The target is a NERD domain-containing protein from Streptomycetaceae, and the binder is a nanobody.

Target sequence: MGESATLERLQTSGYTNITREVRFKNSQGDVFRADFVAQDPSGNWVAVEVKTGRGASLTDNQRLGYAELGHGGAILNTSRLPGLKKGSNVTMKVEVDLWHCPDCGP

Starting nanobody: QVQLQESGGGLVQAGGSLRLSCAASGSVSGINSVGWYRQAPGKQRELVAVIAGEITYSADSVKGRFTISRDNAKNTVYLQMDSLRPEDTAVYYCNAKVFLGGLSSYWGQGTQVTVSS

Structure prediction before any mutation:
Amino acid sequence: MGESATLERLQTSGYTNITREVRFKNSQGDVFRADFVAQDPSGNWVAVEVKTGRGASLTDNQRLGYAELGHGGAILNTSRLPGLKKGSNVTMKVEVDLWHCPDCGP
Amino acid sequence: QVQLQESGGGLVQAGGSLRLSCAASGSVSGINSVGWYRQAPGKQRELVAVIAGEITYSADSVKGRFTISRDNAKNTVYLQMDSLRPEDTAVYYCNAKVFLGGLSSYWGQGTQVTVSS
Repeated sequence: MGESATLERLQTSGYTNITREVRFKNSQGDVFRADFVAQDPSGNWVAVEVKTGRGASLTDNQRLGYAELGHGGAILNTSRLPGLKKGSNVTMKVEVDLWHCPDCGP
Repeated sequence: QVQLQESGGGLVQAGGSLRLSCAASGSVSGINSVGWYRQAPGKQRELVAVIAGEITYSADSVKGRFTISRDNAKNTVYLQMDSLRPEDTAVYYCNAKVFLGGLSSYWGQGTQVTVSS
């Protein structure tokens, strides 16, 4: 549900090269995965994490990984992104799409 | 063209608290992440905490004691520092990453934090 809503948002907001399940390595060598990576309308790469609001939280690997990806760089672990090389150090914008269902309850 | 101004540093006794502020001005709409760094005399500058989008991270040395947060209405990022120790004594710097036609990085001038025993 949340991933489909995020995909629709990216498509209708003019994002391109939308790629699912993109893997990176953090500075400790641990793999973390972004739900989507895409280029915004200005061409900047953006990593998007999809969360529902029912207490979902990031793992420690994800927090470190996203902090590095958004600030100091993380190692790209895929060749599926046009113009970026697997194994390179990349820094990109980080967005979180939080989807709530008020009637879904706990 | 982003300017960063740190504030909130000072002298505090061990066990005390401080809140540092990093106020951003200029072309602030492109800021996606802000990191707090510190540098003690004779040591290398080290990353303390990051806020990237809505995701936060604190380094192991300060985990549970320091919390980074953001107030978008004020274009300000905070570092709440609790249970301060003499080892936390350093100049604290903020750094912003800006994505406007490519990646740019901006530093503040720093604010001194001194923790006495």

The site combines a helical face, running from target Asp60 to His71, with a loop and strand from Thr91 to Val96. Numbering is sequential along each chain, not by an antibody scheme. The structures and binding effects described here, however plausible, are computed rather than measured. Each round is compared with the best design so far, the reference.

## Round 1: Gly53Ala and Lys97Val

In the starting binder, Gly53 of CDR2 grazes target Val94, and Lys97 of CDR3 rests against target His71. With both substitutions, predicted affinity rises, and the variant becomes the reference.

Ala53 packs against target Val94 and Glu95, while Val97 keeps the His71 contact. New hydrogen bonds join binder Asn32 to the target backbone at Gly70 and Met92, and binder Thr56 to target Arg63. The loops may seat more closely, though neither substitution can be credited alone.

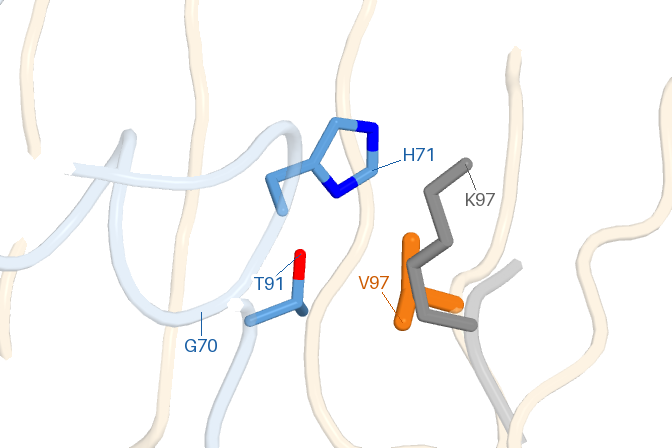
Lys97Val, with the old side chain gray, the new one orange, and target Gly70, His71 and Thr91 blue. Throughout, dashed lines are the polar contacts of just the one model drawn; the text goes by what most predictions agree on, which may be fewer bonds.

## Round 2: Ala52Val

Binder Ala52, in CDR2, lies against target Val94. The Ala52Val variant is predicted to bind more strongly and is carried forward.

Valine keeps that partner, binder Glu54 gains contact with target Val96, and binder Ala53 leaves target Glu95. The branched side chain probably fills the space beside the hydrophobic strand better.

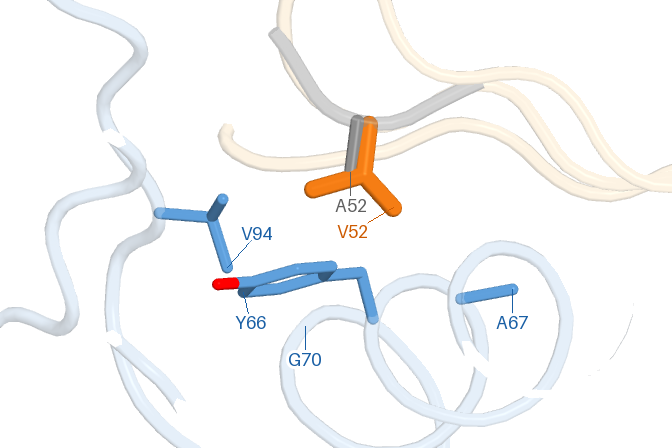
Ala52Val with target Tyr66, Ala67, Gly70 and Val94.

## Round 3: Val34Asn

Binder Val34, in CDR1, only brushes target His71. The calculations indicate that Val34Asn disfavors complex formation, so valine stays.

Asparagine is equally peripheral, and binder Asn95 loses its packing against His71. The effect is probably indirect, through the support this position gives neighboring residues.

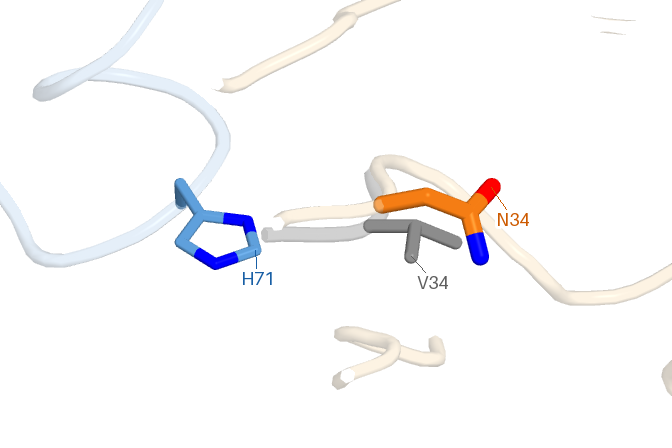
Val34Asn with target His71.

## Round 4: Ala53His

Binder Ala53 sits against target Val94. With the reference as baseline, Ala53His lowers predicted affinity and is dropped.

Histidine contacts target Glu95 and Val96 instead. Its ring may be too bulky for the spot beside Val94 that a methyl group fits.

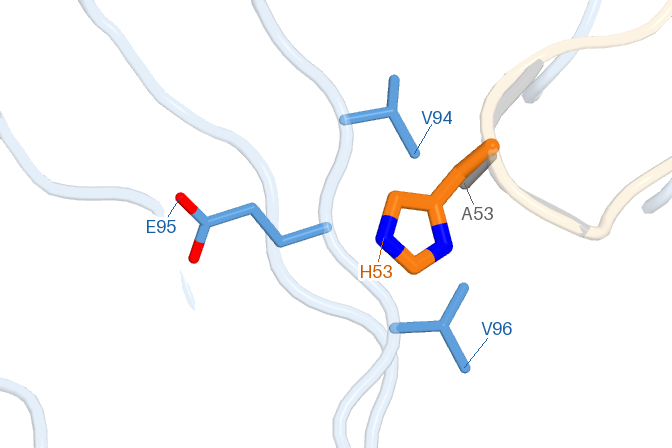
Ala53His with target Val94, Glu95 and Val96.

## Round 5: Tyr57Trp

Binder Tyr57, in CDR2, lies across Arg63, Leu64 and Ala67 of the target helix. Following Tyr57Trp, computed affinity increases, making this the new reference.

Tryptophan touches the same residues. Its larger ring system plausibly covers more of their nonpolar surface, including the aliphatic stem of the arginine.

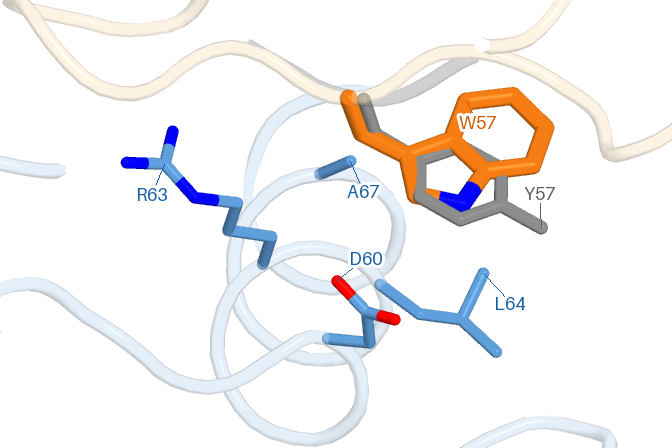
Tyr57Trp with target Asp60, Arg63, Leu64 and Ala67.

## Round 6: Val34Met

Binder Val34 has only a glancing contact with target His71. When methionine replaces it, predicted affinity falls, and the reference stands.

Methionine hardly reaches His71 either, so the contacts do not explain the loss. Since both polar and longer nonpolar replacements fare worse, valine's compact shape may be what matters.

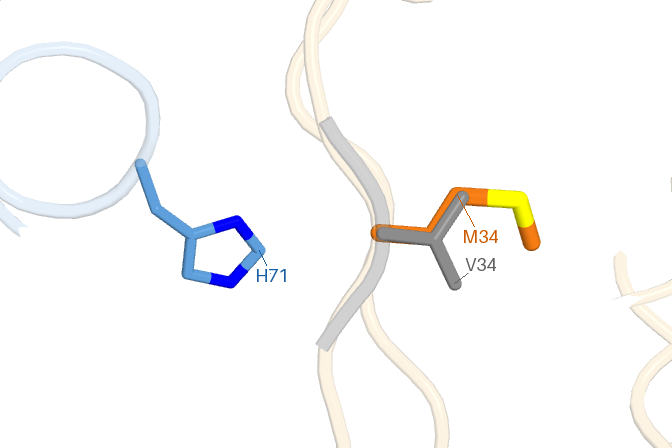
Val34Met with target His71.

## Round 7: Val52Ala and Val97Asn

Binder Val52 contacts target Val94, and binder Val97 contacts target His71. The double variant is expected to bind far less strongly, so both valines stay.

Ala52 still touches Val94, while Asn97 trades His71 packing for a hydrogen bond to the target's Gly70 backbone. Binder Asn32 loses its bonds to target Gly70 and Met92, and binder Ser33 stops packing against His71. Reversing round 2 probably contributes, and Asn97 may also compete with Asn32.

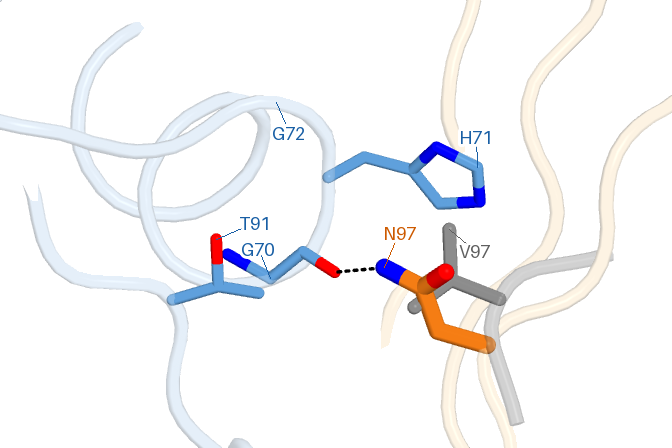
Val97Asn with target Gly70, His71, Gly72 and Thr91.

## Round 8: Asn32Val

Binder Asn32, in CDR1, hydrogen-bonds to the target backbone at Gly70, Met92 and Val94, and leans on Lys93. In the calculations, Asn32Val strongly disfavors complex formation and is discarded.

The variant cannot be placed reliably on the target. Valine's side chain forms no hydrogen bonds, so it presumably cannot bridge helix and strand.

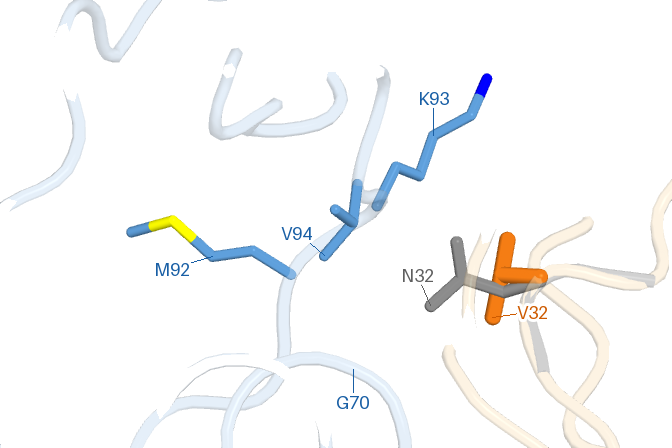
Asn32Val laid onto the reference pose, with target Gly70, Met92, Lys93 and Val94.

## Round 9: Ser33Leu

Binder Ser33, also in CDR1, hydrogen-bonds to the target's Gly70 backbone and to His71, against which it also packs. Relative to the reference, Ser33Leu sharply lowers predicted affinity, and serine stays.

No trustworthy binding arrangement emerges. Leucine lacks the hydroxyl and is probably too large to sit so near the helix.

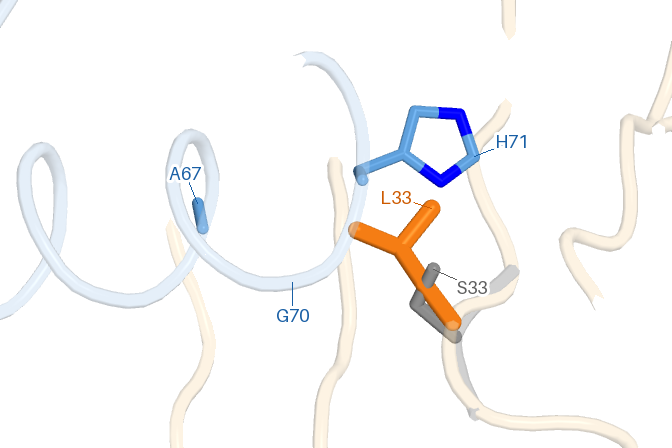
Ser33Leu laid onto the reference pose, with target Ala67, Gly70 and His71.

## Round 10: Ser33Ala and Leu103Ala

Binder Ser33 bonds to target Gly70 and His71, while Leu103 of CDR3 rests on target Thr91. With both changed to alanine, modelled affinity decreases, and neither change is kept.

Ala33 retains His71 packing without the hydrogen bonds, Ala103 makes no consistent contact, and binder Ala53 leaves target Val94. Either truncation could account for the decline.

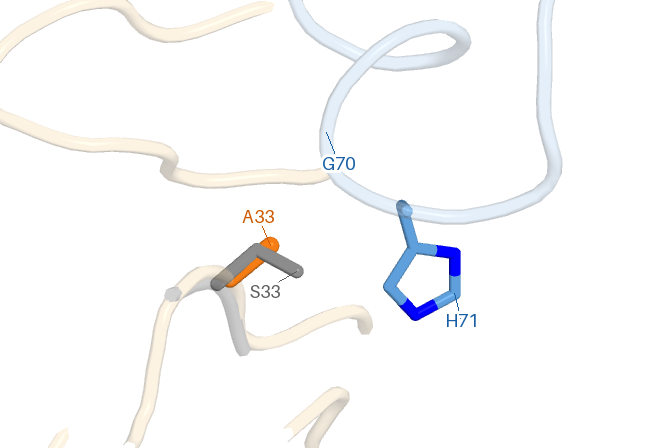
Ser33Ala with target Gly70 and His71.

## Round 11: Ser33Gly and Ile55Val

Binder Ser33 engages target Gly70 and His71; Ile55 of CDR2 nestles among target Leu58, Arg63, Tyr66 and Val96. With both shortened, predicted affinity falls steeply, leaving the reference unchanged.

Gly33 scarcely meets the target, and Val55 no longer reaches Val96. Binder Glu54 also loses Val96, and binder Thr56 loses a hydrogen bond to Arg63. Both loops appear to loosen, though their contributions cannot be separated.

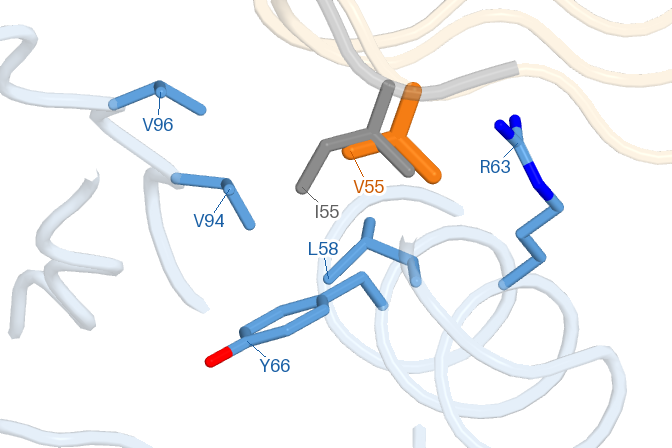
Ile55Val with target Leu58, Arg63, Tyr66, Val94 and Val96.

## Round 12: Trp57Asn

Binder Trp57 covers target Arg63, Leu64 and Ala67. The Trp57Asn variant is predicted to bind much less strongly and is set aside.

Asparagine touches and hydrogen-bonds to Arg63 but abandons Leu64 and Ala67, while binder Thr56 loses its bonds to Arg63. A new polar contact apparently cannot replace broad aromatic coverage.

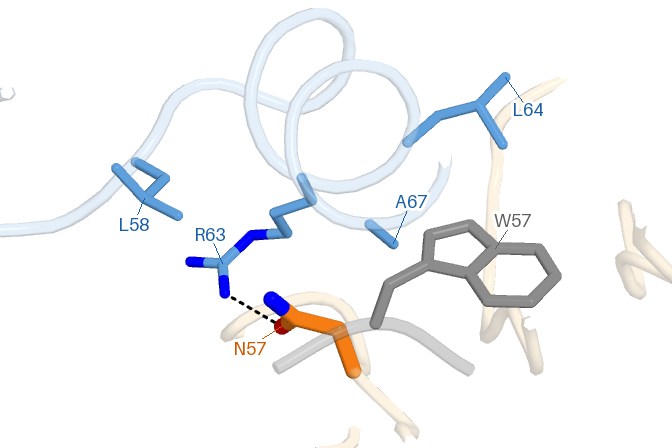
Trp57Asn with target Leu58, Arg63, Leu64 and Ala67.

## Round 13: Ser33Gly and Gly35Ser

In CDR1, Ser33 bonds to target Gly70 and His71, whereas Gly35 merely skims His71. The calculations indicate that the pair greatly disfavors complex formation, so it is not retained.

Ser35 packs against and hydrogen-bonds to His71, but Gly33 makes little contact and binder framework Tyr37 loses its His71 bond. Binder Trp57 leaves target Ala67, and binder Asp60 approaches the like-charged target Asp60. Relocating the hydroxyl seems to shift the interface unfavorably.

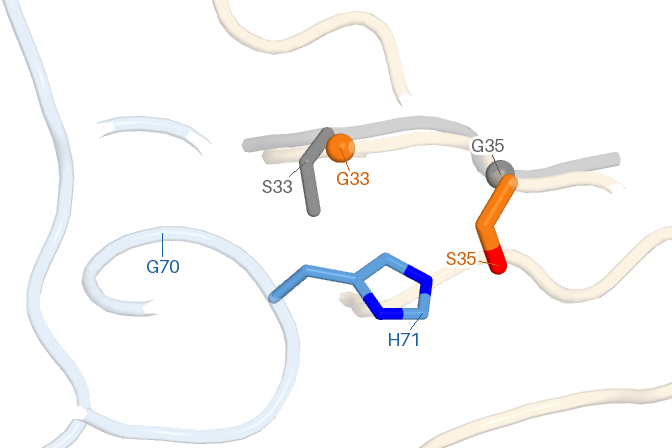
Ser33Gly and Gly35Ser with target Gly70 and His71.

## Round 14: Val52Ile and Leu103Thr

Binder Val52 and Leu103 contact target Val94 and Thr91, respectively. Against the reference, these substitutions lower predicted affinity by a wide margin and are dropped.

Ile52 adds contact with target Gly70, while Thr103 only grazes Thr91. Binder Asn32 loses its bond to target Met92, and binder Ser33 and Ala53 lose packing. Isoleucine may overfill its space, although the missing leucine could matter too.

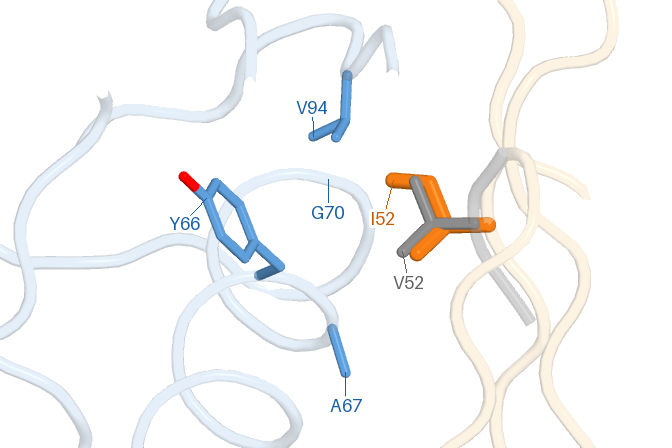
Val52Ile with target Tyr66, Ala67, Gly70 and Val94.

## Round 15: Asn32Leu

Binder Asn32 links the target backbone at Gly70, Met92 and Val94. Following Asn32Leu, computed affinity decreases sharply, and asparagine stays.

The modelled complex is too uncertain for contacts to be read. Leucine roughly matches asparagine in shape, which suggests that the polar amide is what counts.

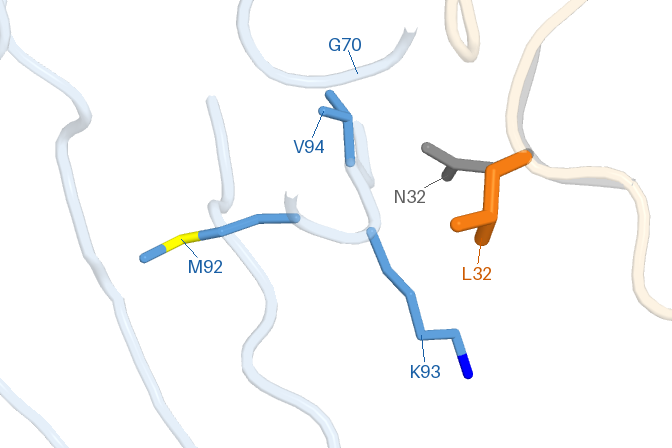
Asn32Leu laid onto the reference pose, with target Gly70, Met92, Lys93 and Val94.

## Round 16: Asn32Gln and Phe99Val

Binder Asn32 bridges the target's helix and strand, while Phe99 of CDR3 spreads over target Thr91, Met92 and Lys93. With both replaced, predicted affinity falls far below the reference, which is retained.

Gln32 touches target Gly70 and Lys93 but keeps only the backbone bond to Val94, and Val99 contacts only Met92. A new backbone hydrogen bond from binder Gly101 to target Asn44 does not compensate. The longer amide, the lost ring or both may be responsible.

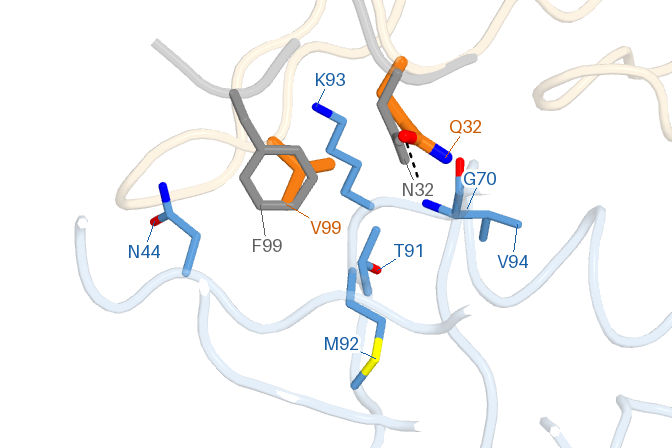
Asn32Gln and Phe99Val with target Asn44, Gly70 and Thr91 through Val94.

## What the predictions favor

The best design is that of round 5, carrying Ala52Val, Gly53Ala, Tyr57Trp and Lys97Val. It is predicted to bind far better than the starting nanobody.

Final sequence: QVQLQESGGGLVQAGGSLRLSCAASGSVSGINSVGWYRQAPGKQRELVAVIVAEITWSADSVKGRFTISRDNAKNTVYLQMDSLRPEDTAVYYCNAVVFLGGLSSYWGQGTQVTVSS

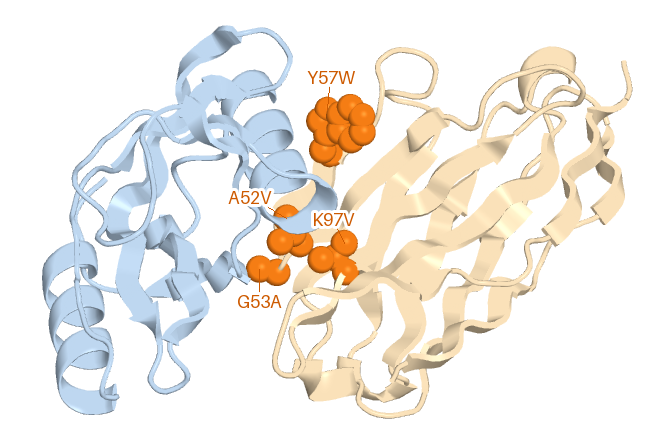
The final complex, with the target pale blue, the binder pale orange and the substituted side chains as orange spheres.

The predictions favor a precise polar center: binder Asn32 bonding to the target backbone, and Ser33 engaging target Gly70 and His71. Binder Tyr37, Val50 and Asn95 also surround that histidine but remain untested.

Around this center they favor closely fitted nonpolar binder residues: tryptophan at 57 on the helix, and valine at 52 and alanine at 53 beside the strand. Ile55, Val97, Phe99 and Leu103 complete the binder's packing, though the evidence for them comes only from paired substitutions.

The changes to avoid, on these predictions, are hydrophobic replacements at 32 or 33, removal of the Ser33 hydroxyl, disturbance of Val34, bulk at 53 and a small polar residue at 57. An added hydrogen bond is not expected to help when it costs established contacts.